The target is a DUF4258 domain-containing protein from a Campylobacterota bacterium, and the sequence shown may be just one domain of it.

Target sequence: MIKFTRHSLERMNNRGISKEMIMLTIQYGENIKDKIILNCKIIKNILTKVNVEMKSKLLKLLDKGGITVVMADDASIITVYNCNR

The binder is a nanobody (VHH), numbered sequentially along its chain rather than by an antibody scheme.

Starting nanobody: QVQLVESGGGLVQPGGSLRLSCAASGFTISTYYMGWFRQDPGKEREFVAALNVILGITAYADSVKGRFTISRDNAKNTLYLQMNNPKPEDTAVYYCARRRSGVYMAGLGSADYWGQGTQVTVSS

The predicted pose of the binder on its target:
């Protein structure tokens, strides 16, 4: 079960980032130290490798520019932000 | 320093069972993607199973689905592979790996750290 800090919940709300988007990011992203990154490049690379239902969800995330999730050592979500720029 | 140490390999009869263990040190598996791979001499390393430890999501190679189960014990920082109903074609050196990517759908992914391997031999 994924745990969210008060700060991460506040940032999710302020940025319009849903728990589903975080789940997709953790499921398909790339781990670099304390971050899991699901940017537009990564999303595009996996679109041909997933089923139709998952492709639709990832395309919506691609439209939002991707997400980075920052985690603590206990796997709690510290913060989230959009990757796009 | 990141280390992965496999154990539990050995000789098993077809239809039996064997459990492989992978003790991790230098990092906490609870925030990583982990996997098992295997290799016959002179052949390329083959994907066996993957675990997104964060979400508990698993993926398996078609050849082992329904027979092998990947799991973990976060408190012991250890990954497992339960091998049920092994077949002679499952004979290989089995490697524990830490993976960079959560992409499991085609068995694709890259590992950045590997164990030294443990031999599993399924007698005919």
């Amino acid at each position: 079960m994924i745990k969210f800090t008060r700060h991460s919940l506040e940032r999710m709300n302020n940025r319009g980032i849903s728990k589903e988007m975080i789940m997709l990011t953790i499921q398909y992203g790339e781990n670099i130290k304390d971050k899991i990154i699901l940017n537009c490049k990564i999303i595009k690379n996996i679109l041909t490798k997933v089923n139709v239902e998952m492709k639709s969800k990832l395309l919506k995330l691609l439209d939002k520019g991707g997400i980075t999730v920052v985690m603590a050592d206990d796997a709690s979500i510290i913060t989230v932000y959009n990757c796009n720029r | 320093q990141v280390q992965l140490v496999e154990s539990g390999g050995g000789l098993v009869q077809p239809g039996g069972s064997l459990r492989l263990s992978c003790a991790a040190s230098g990092f906490t598996i609870s925030t990583y993607y982990m996997g098992w791979f295997r290799q016959d001499p002179g052949k390329e390393r083959e994907f066996v199973a993957a675990l997104n430890v964060i979400l508990g999501i698993t993926a398996y190679a078609d050849s082992v689905k329904g027979r092998f189960t990947i799991s973990r014990d976060n408190a012991k920082n250890t990954l497992y592979l339960q091998m049920n109903n092994p077949k002679p074609e499952d004979t290989a050196v089995y490697y524990c790996a830490r993976r960079r990517s959560g992409v499991y759908m085609a068995g694709l992914g890259s590992a950045d750290y590997w164990g030294q391997g443990t031999q599993v031999t399924v007698s005919s």

The site on the target runs from a helix bearing M23, I26, Q27 and Y28, through a turn at G29, into a strand bearing E30 and N31. Around it lie I2, the loop residues K33 and D34, a helix bearing I46, and a hairpin from M71 to A75.

All structures and binding changes here come from a computer model's assessment of predicted interfaces, not from measurement. Each design makes one mutation in the incumbent, the best nanobody so far.

## Design 1: R100→N

In CDR3, the nanobody's R100 forms a salt bridge with target E30 and a backbone-to-backbone hydrogen bond with target N31. What happens with a shorter, uncharged asparagine?

The mutation is predicted to be deleterious, and the incumbent stays. The model cannot place this design on the target with confidence. Asparagine cannot form a salt bridge, and the starting interface may depend on that attraction.

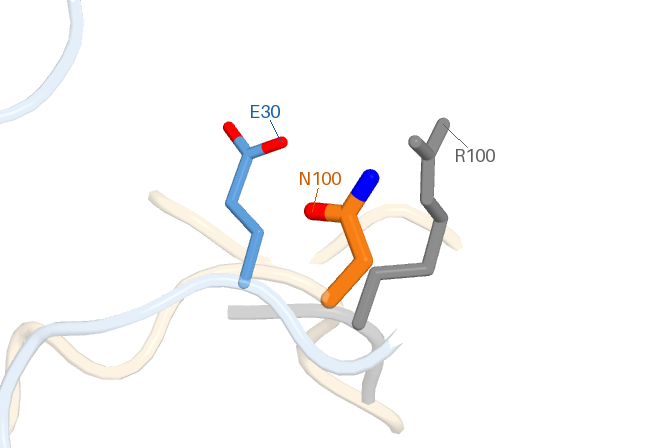
R100→N beside target E30, with the old side chain in gray, the new one in orange and target residues in blue. Here and below, any dashes link polar atoms that lie close in one sampled model; only those that persist from model to model count as bonds in the text.

## Design 2: L108→A

L108, also in CDR3, makes no lasting contact with the target. Does trimming it to alanine matter?

This design is predicted to bind more tightly and becomes the incumbent. A108 has no lasting target contact either, so contacts do not explain the gain. An indirect effect on the shape of CDR3 is possible.

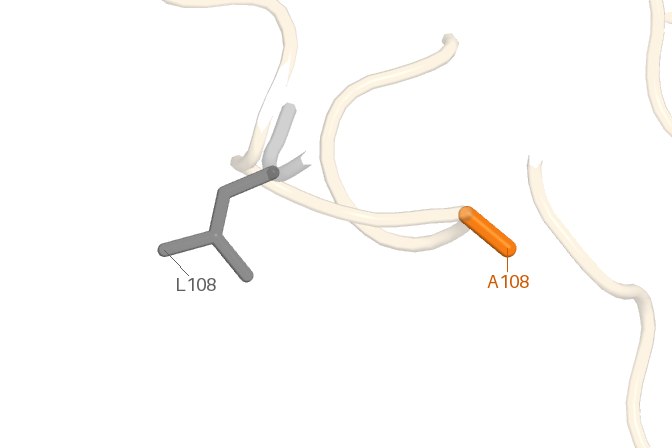
L108→A, with the old binder laid onto the new pose and no target residue near enough to draw.

## Design 3: I57→T

I57 in CDR2 rests against target Q27. How does the smaller, more polar threonine fare?

The predicted effect is neutral, and I57 stays. T57 keeps no consistent hold on the target, which suggests that this contact with Q27 contributes little.

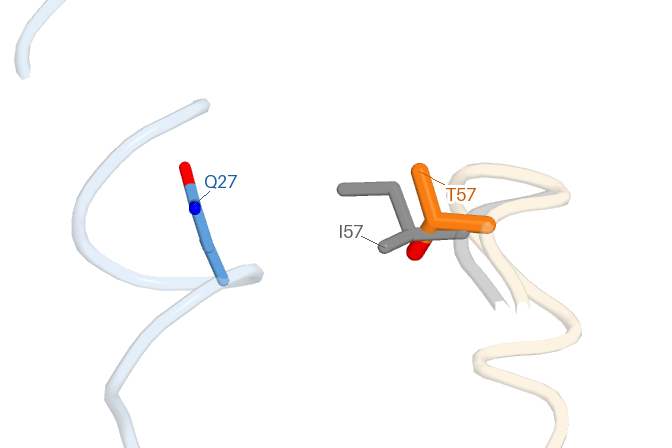
I57→T beside target Q27.

## Design 4: G102→P

G102 in CDR3 shares a backbone hydrogen bond with target G29. What follows from replacing flexible glycine with proline, which has no backbone NH?

The mutation is predicted to be beneficial and is carried forward. The hydrogen bond disappears, but P102 lies against target Y28 and G29. Elsewhere, the nanobody's T28 now meets target D73, its Y32 meets target K33, and its Y104 meets target Y28. Proline probably stiffens the loop in a useful shape while offering a compact nonpolar surface to the target's turn.

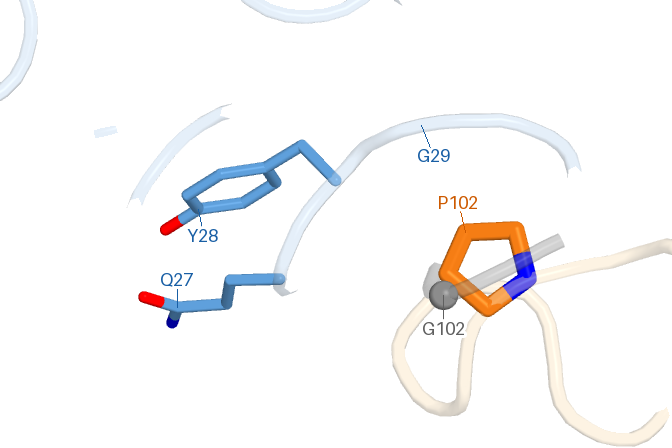
G102→P with target Q27, Y28 and G29.

## Design 5: Y32→I

The nanobody's Y32, in CDR1, leans on target N31 and K33 and hydrogen bonds to the K33 backbone. Can isoleucine do the same job?

The design is predicted to bind much more weakly, so Y32 remains. Isoleucine still touches target N31 but loses K33 altogether. It is shorter and has no hydroxyl, which likely leaves it unable to reach or bond with that loop.

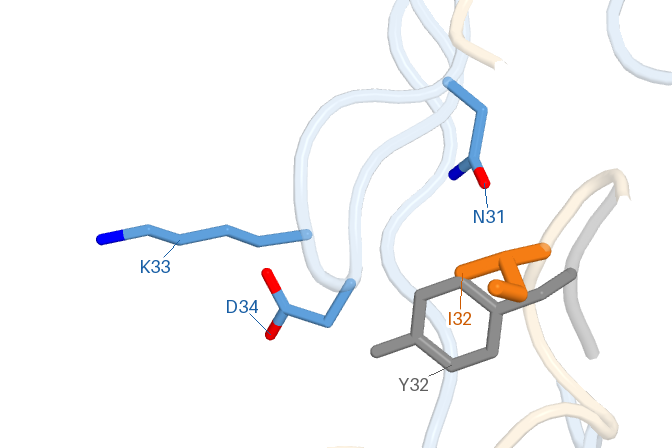
Y32→I with target N31, K33 and D34.

## Design 6: R100→N

The incumbent now carries A108 and P102. Its R100 keeps the backbone hydrogen bond with target N31 and touches target I32, but shows no salt bridge to E30. How does asparagine fare in this setting?

Here the mutation is predicted to be beneficial, and it joins the incumbent. N100 sits against target E30, preserves the backbone pairing with N31, and adds a side-chain hydrogen bond to the N31 backbone. With no salt bridge left to lose, a short amide seems to suit the strand better. The same mutation can have opposite predicted effects as its surroundings change.

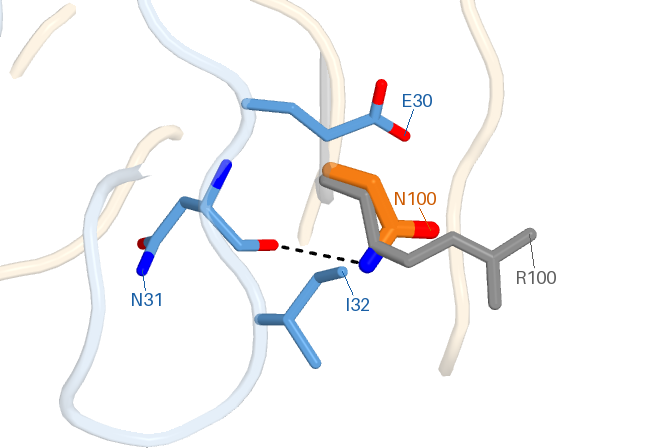
R100→N with target E30, N31 and I32.

## Design 7: P102→Y

The nanobody's P102 sits against target Y28 and G29. What does a large aromatic side chain do here?

The prediction is strongly deleterious, and proline stays. Y102 touches target Q27 instead, and contacts shift across all the CDRs. The nanobody's T31, L55 and V103 gain contacts, while its T28, Y33 and I54 lose theirs with target D73, G29 and I2, respectively. Tyrosine probably neither fits the turn nor restrains the loop as proline does.

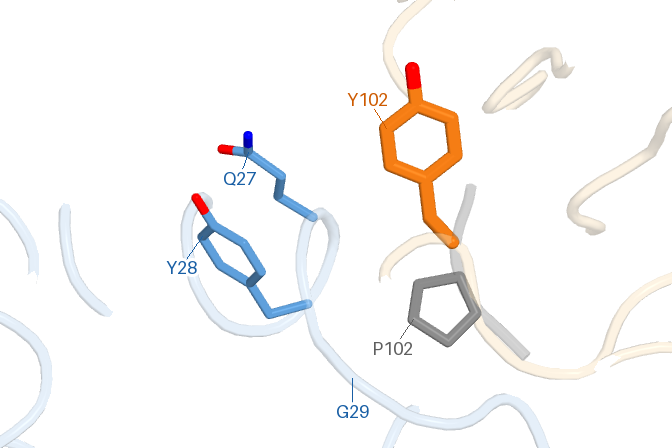
P102→Y with target Q27, Y28 and G29.

## Design 8: T31→I

The nanobody's T31, in CDR1, touches M71, D73 and A75 on the target's hairpin. Does a more hydrophobic side chain change anything?

Isoleucine is predicted to be neutral and is not adopted. It keeps those contacts and adds target A72, so a little more nonpolar packing apparently offers no advantage here.

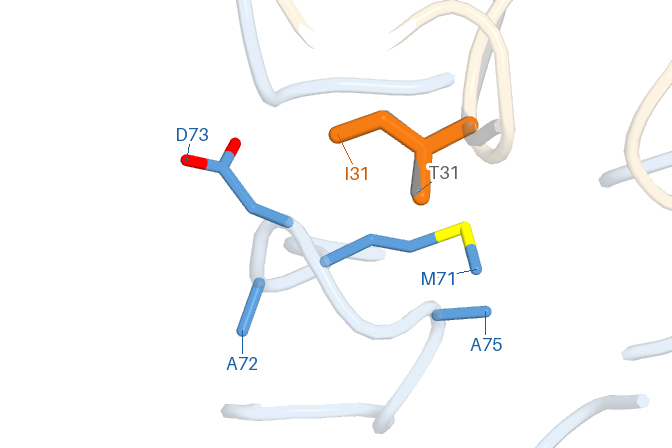
T31→I with target M71, A72, D73 and A75.

## Design 9: T31→Y

The incumbent still has T31 against target M71, D73 and A75. What about tyrosine?

Much weaker binding is predicted, and threonine stays. Y31 hydrogen bonds to the backbone of target D73 and A75 and touches D74, but it leaves M71, and the nanobody's T28 loses target D73. The rigid ring may force CDR1 into a poorer position, at a cost the new hydrogen bonds do not repay.

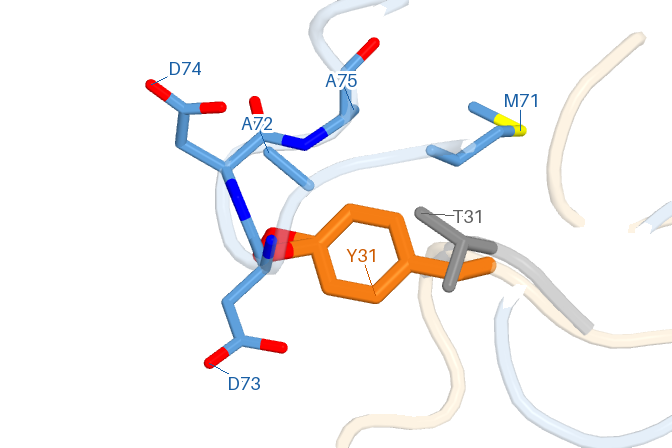
T31→Y with target M71, A72, D73, D74 and A75.

## Design 10: T31→R

The same threonine, resting on target M71, D73 and A75, now becomes arginine. How does a long, positively charged side chain fare?

This design is predicted to bind more tightly and takes over as the incumbent. R31 hydrogen bonds to target N31 and to the backbone of K33 and D34, while lying against D34, A72, D73 and A75. The nanobody's Y32 gives up target K33, and its Y33 no longer packs against target G29.

Unlike isoleucine or tyrosine, arginine seems to have the reach and flexibility to link the hairpin with the neighboring loop. The nearby aspartates may also favor its charge, although no salt bridge is modelled.

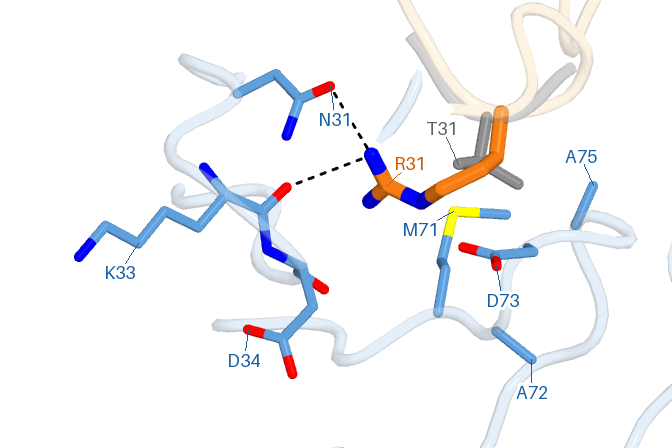
T31→R with target N31, K33, D34, M71, A72, D73 and A75.

## Design 11: S101→T

S101 in CDR3 hydrogen bonds to target E30. Threonine keeps the hydroxyl and adds a methyl group, so does the difference register?

The mutation is predicted to be neutral, and S101 is retained. T101 has no persistent target contact, and the nanobody's R31 loses its bond to target N31, while its Y33 regains packing with target G29. These changes may offset each other, or each may matter little.

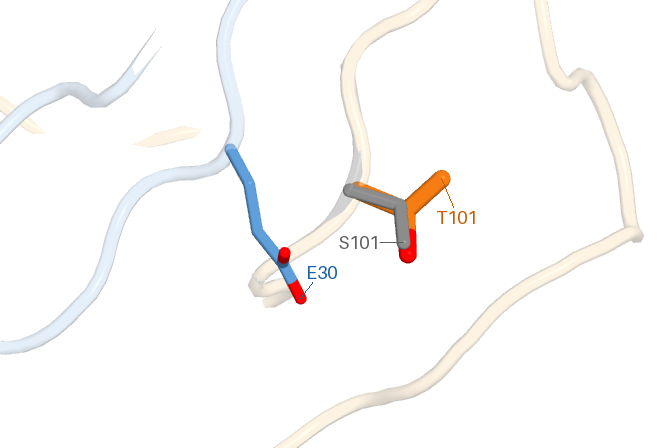
S101→T beside target E30.

## Design 12: I54→Y

I54 in CDR2 nestles among target I2, I26 and M71. What does this hydrophobic patch make of tyrosine?

The mutation is predicted to be strongly deleterious, so I54 stays. No reliable arrangement of the complex emerges. The patch likely accommodates a compact aliphatic side chain but not a long ring tipped with a hydroxyl.

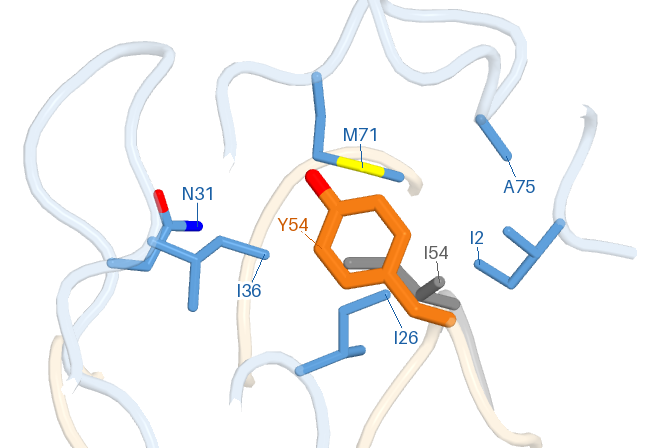
I54→Y with target I2, I26, N31, I36, M71 and A75.

## Design 13: P102→E

The nanobody's P102 still lies on target Y28 and G29. How does a flexible, negatively charged glutamate compare?

The design is predicted to bind far more weakly, and P102 is kept. The model finds no convincing way to seat it. Glutamate removes proline's restraint and may be repelled by target E30. Since tyrosine also fares badly, the position seems to prefer a compact residue.

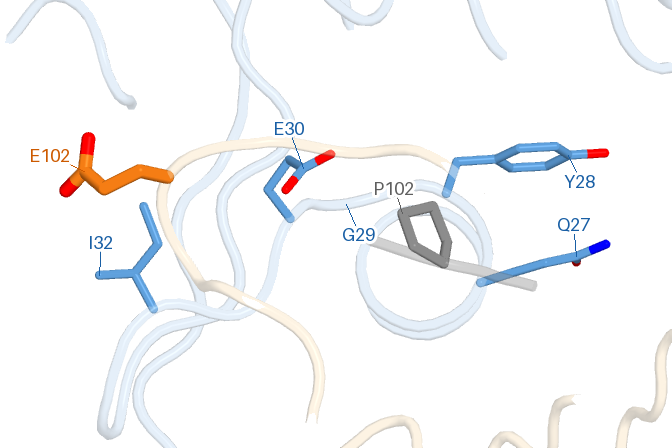
P102→E, laid onto the earlier design's pose, with target Q27, Y28, G29, E30 and I32.

## Design 14: Y104→F

Y104 in CDR3 lies against target Y28 and I46. Does its hydroxyl matter?

Removing it is predicted to be neutral, and the incumbent is unchanged. F104 keeps those contacts and also reaches target K49 and V50. The position appears to supply nonpolar packing, for which the hydroxyl is dispensable.

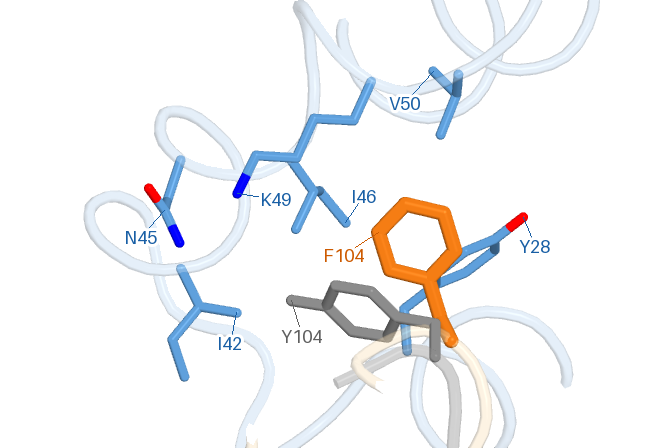
Y104→F with target Y28, I42, N45, I46, K49 and V50.

## Design 15: Y33→T

The nanobody's Y33, in CDR1, hydrogen bonds to the backbone of target I26 and G29 and rests on target N31. Can threonine's hydroxyl stand in?

The predicted effect is severely deleterious, and Y33 remains. The model is left unsure how the proteins meet. Threonine is probably too short to bring its hydroxyl to the target backbone or to fill the space the ring occupies.

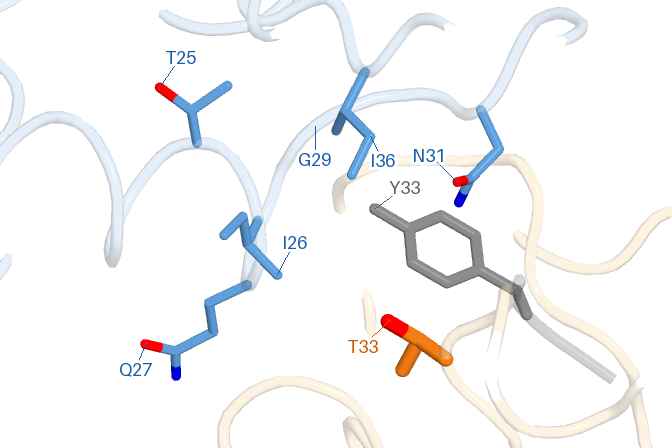
Y33→T with target T25, I26, Q27, G29, N31 and I36.

## Design 16: Y104→M

The incumbent retains Y104 against target Y28 and I46. What if methionine replaces the whole ring?

Predicted binding is about the same, so tyrosine stays. Like phenylalanine, M104 touches target Y28, I46, K49 and V50. A sizeable hydrophobic side chain seems sufficient, aromatic or not.

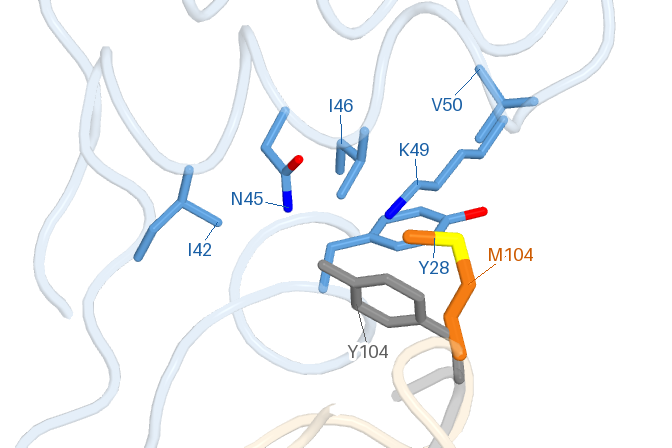
Y104→M with target Y28, I42, N45, I46, K49 and V50.

## Design 17: S110→N

S110 in CDR3 only grazes target E30. What does the somewhat longer asparagine do?

It is predicted to be neutral and is not carried forward. N110 makes no regular contact with the target, consistent with a position on the fringe of the interface.

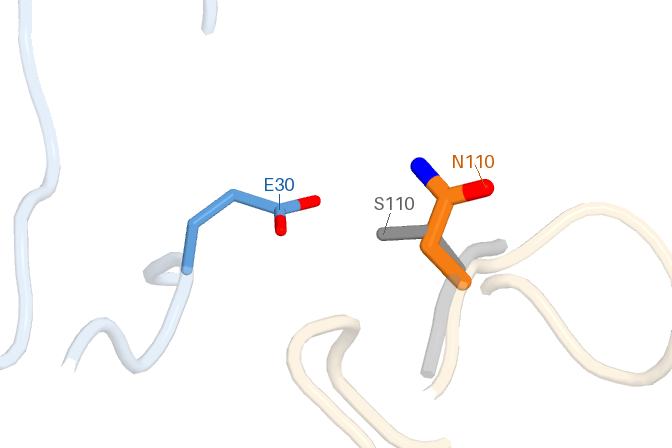
S110→N beside target E30.

## Design 18: L55→I

L55 in CDR2 covers M23, I26 and Q27 on the target's helix. Does moving its branch point, by changing it to isoleucine, matter?

The prediction is neutral, and L55 stays. I55 touches the same residues, suggesting that this surface accepts either shape at the same size and hydrophobicity.

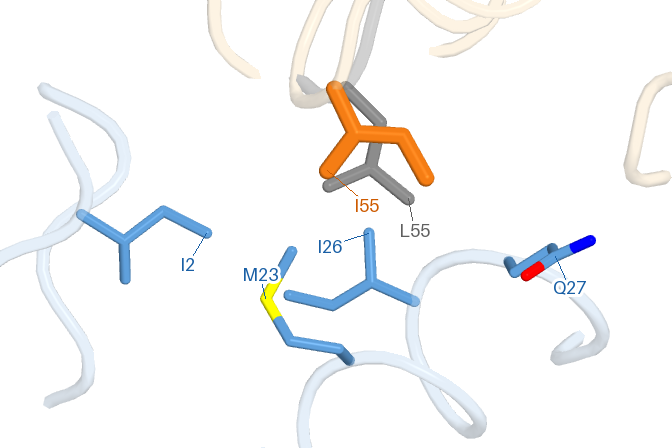
L55→I with target I2, M23, I26 and Q27.

## The best design

The best design combines T31→R, R100→N, G102→P and L108→A. It is predicted to bind much more tightly than the starting nanobody, and its interface is modelled with confidence.

Final nanobody: QVQLVESGGGLVQPGGSLRLSCAASGFTISRYYMGWFRQDPGKEREFVAALNVILGITAYADSVKGRFTISRDNAKNTLYLQMNNPKPEDTAVYYCARRNSPVYMAGAGSADYWGQGTQVTVSS

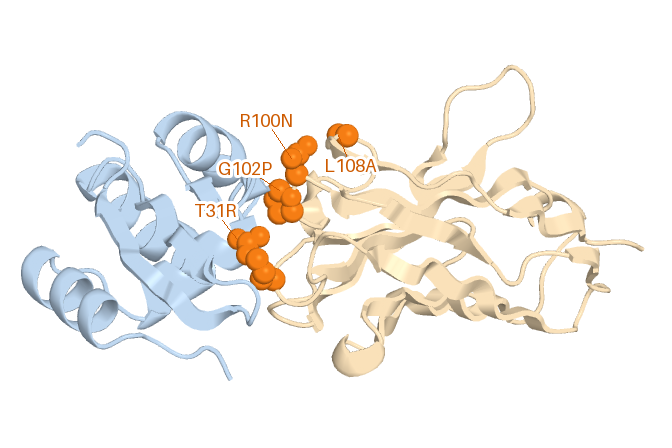
The whole final complex, with the target in pale blue, the binder in pale orange and the side chains that differ from the start as orange spheres.

## What this target wants

The predictions favor a binder that hydrogen bonds to the target's exposed backbone and packs compactly beside it. The nanobody's Y33 reaches the backbone of target I26 and G29, and its I54 fills the patch formed by target I2, I26 and M71. Its S30 and N52, never varied, add bonds to the backbone of target D73 and I26.

In CDR3, the predictions favor proline at 102 against target Y28 and G29, and alanine at 108 for reasons the contacts leave open. With those in place, asparagine at 100 suits the backbone of target N31. In CDR1, they favor a long, flexible hydrogen-bond donor at 31, where arginine spans the target's D34 loop and D73 hairpin, with tyrosine beside it at 32.

Nanobody positions 55 and 104 accept the other hydrophobic side chains tried, and modest changes at 57, 101 and 110 make little predicted difference. The predictions argue against tyrosine at 31, 54 or 102, glutamate at 102, shrinking Y32 or Y33, and removing R100 while it still forms a salt bridge with target E30.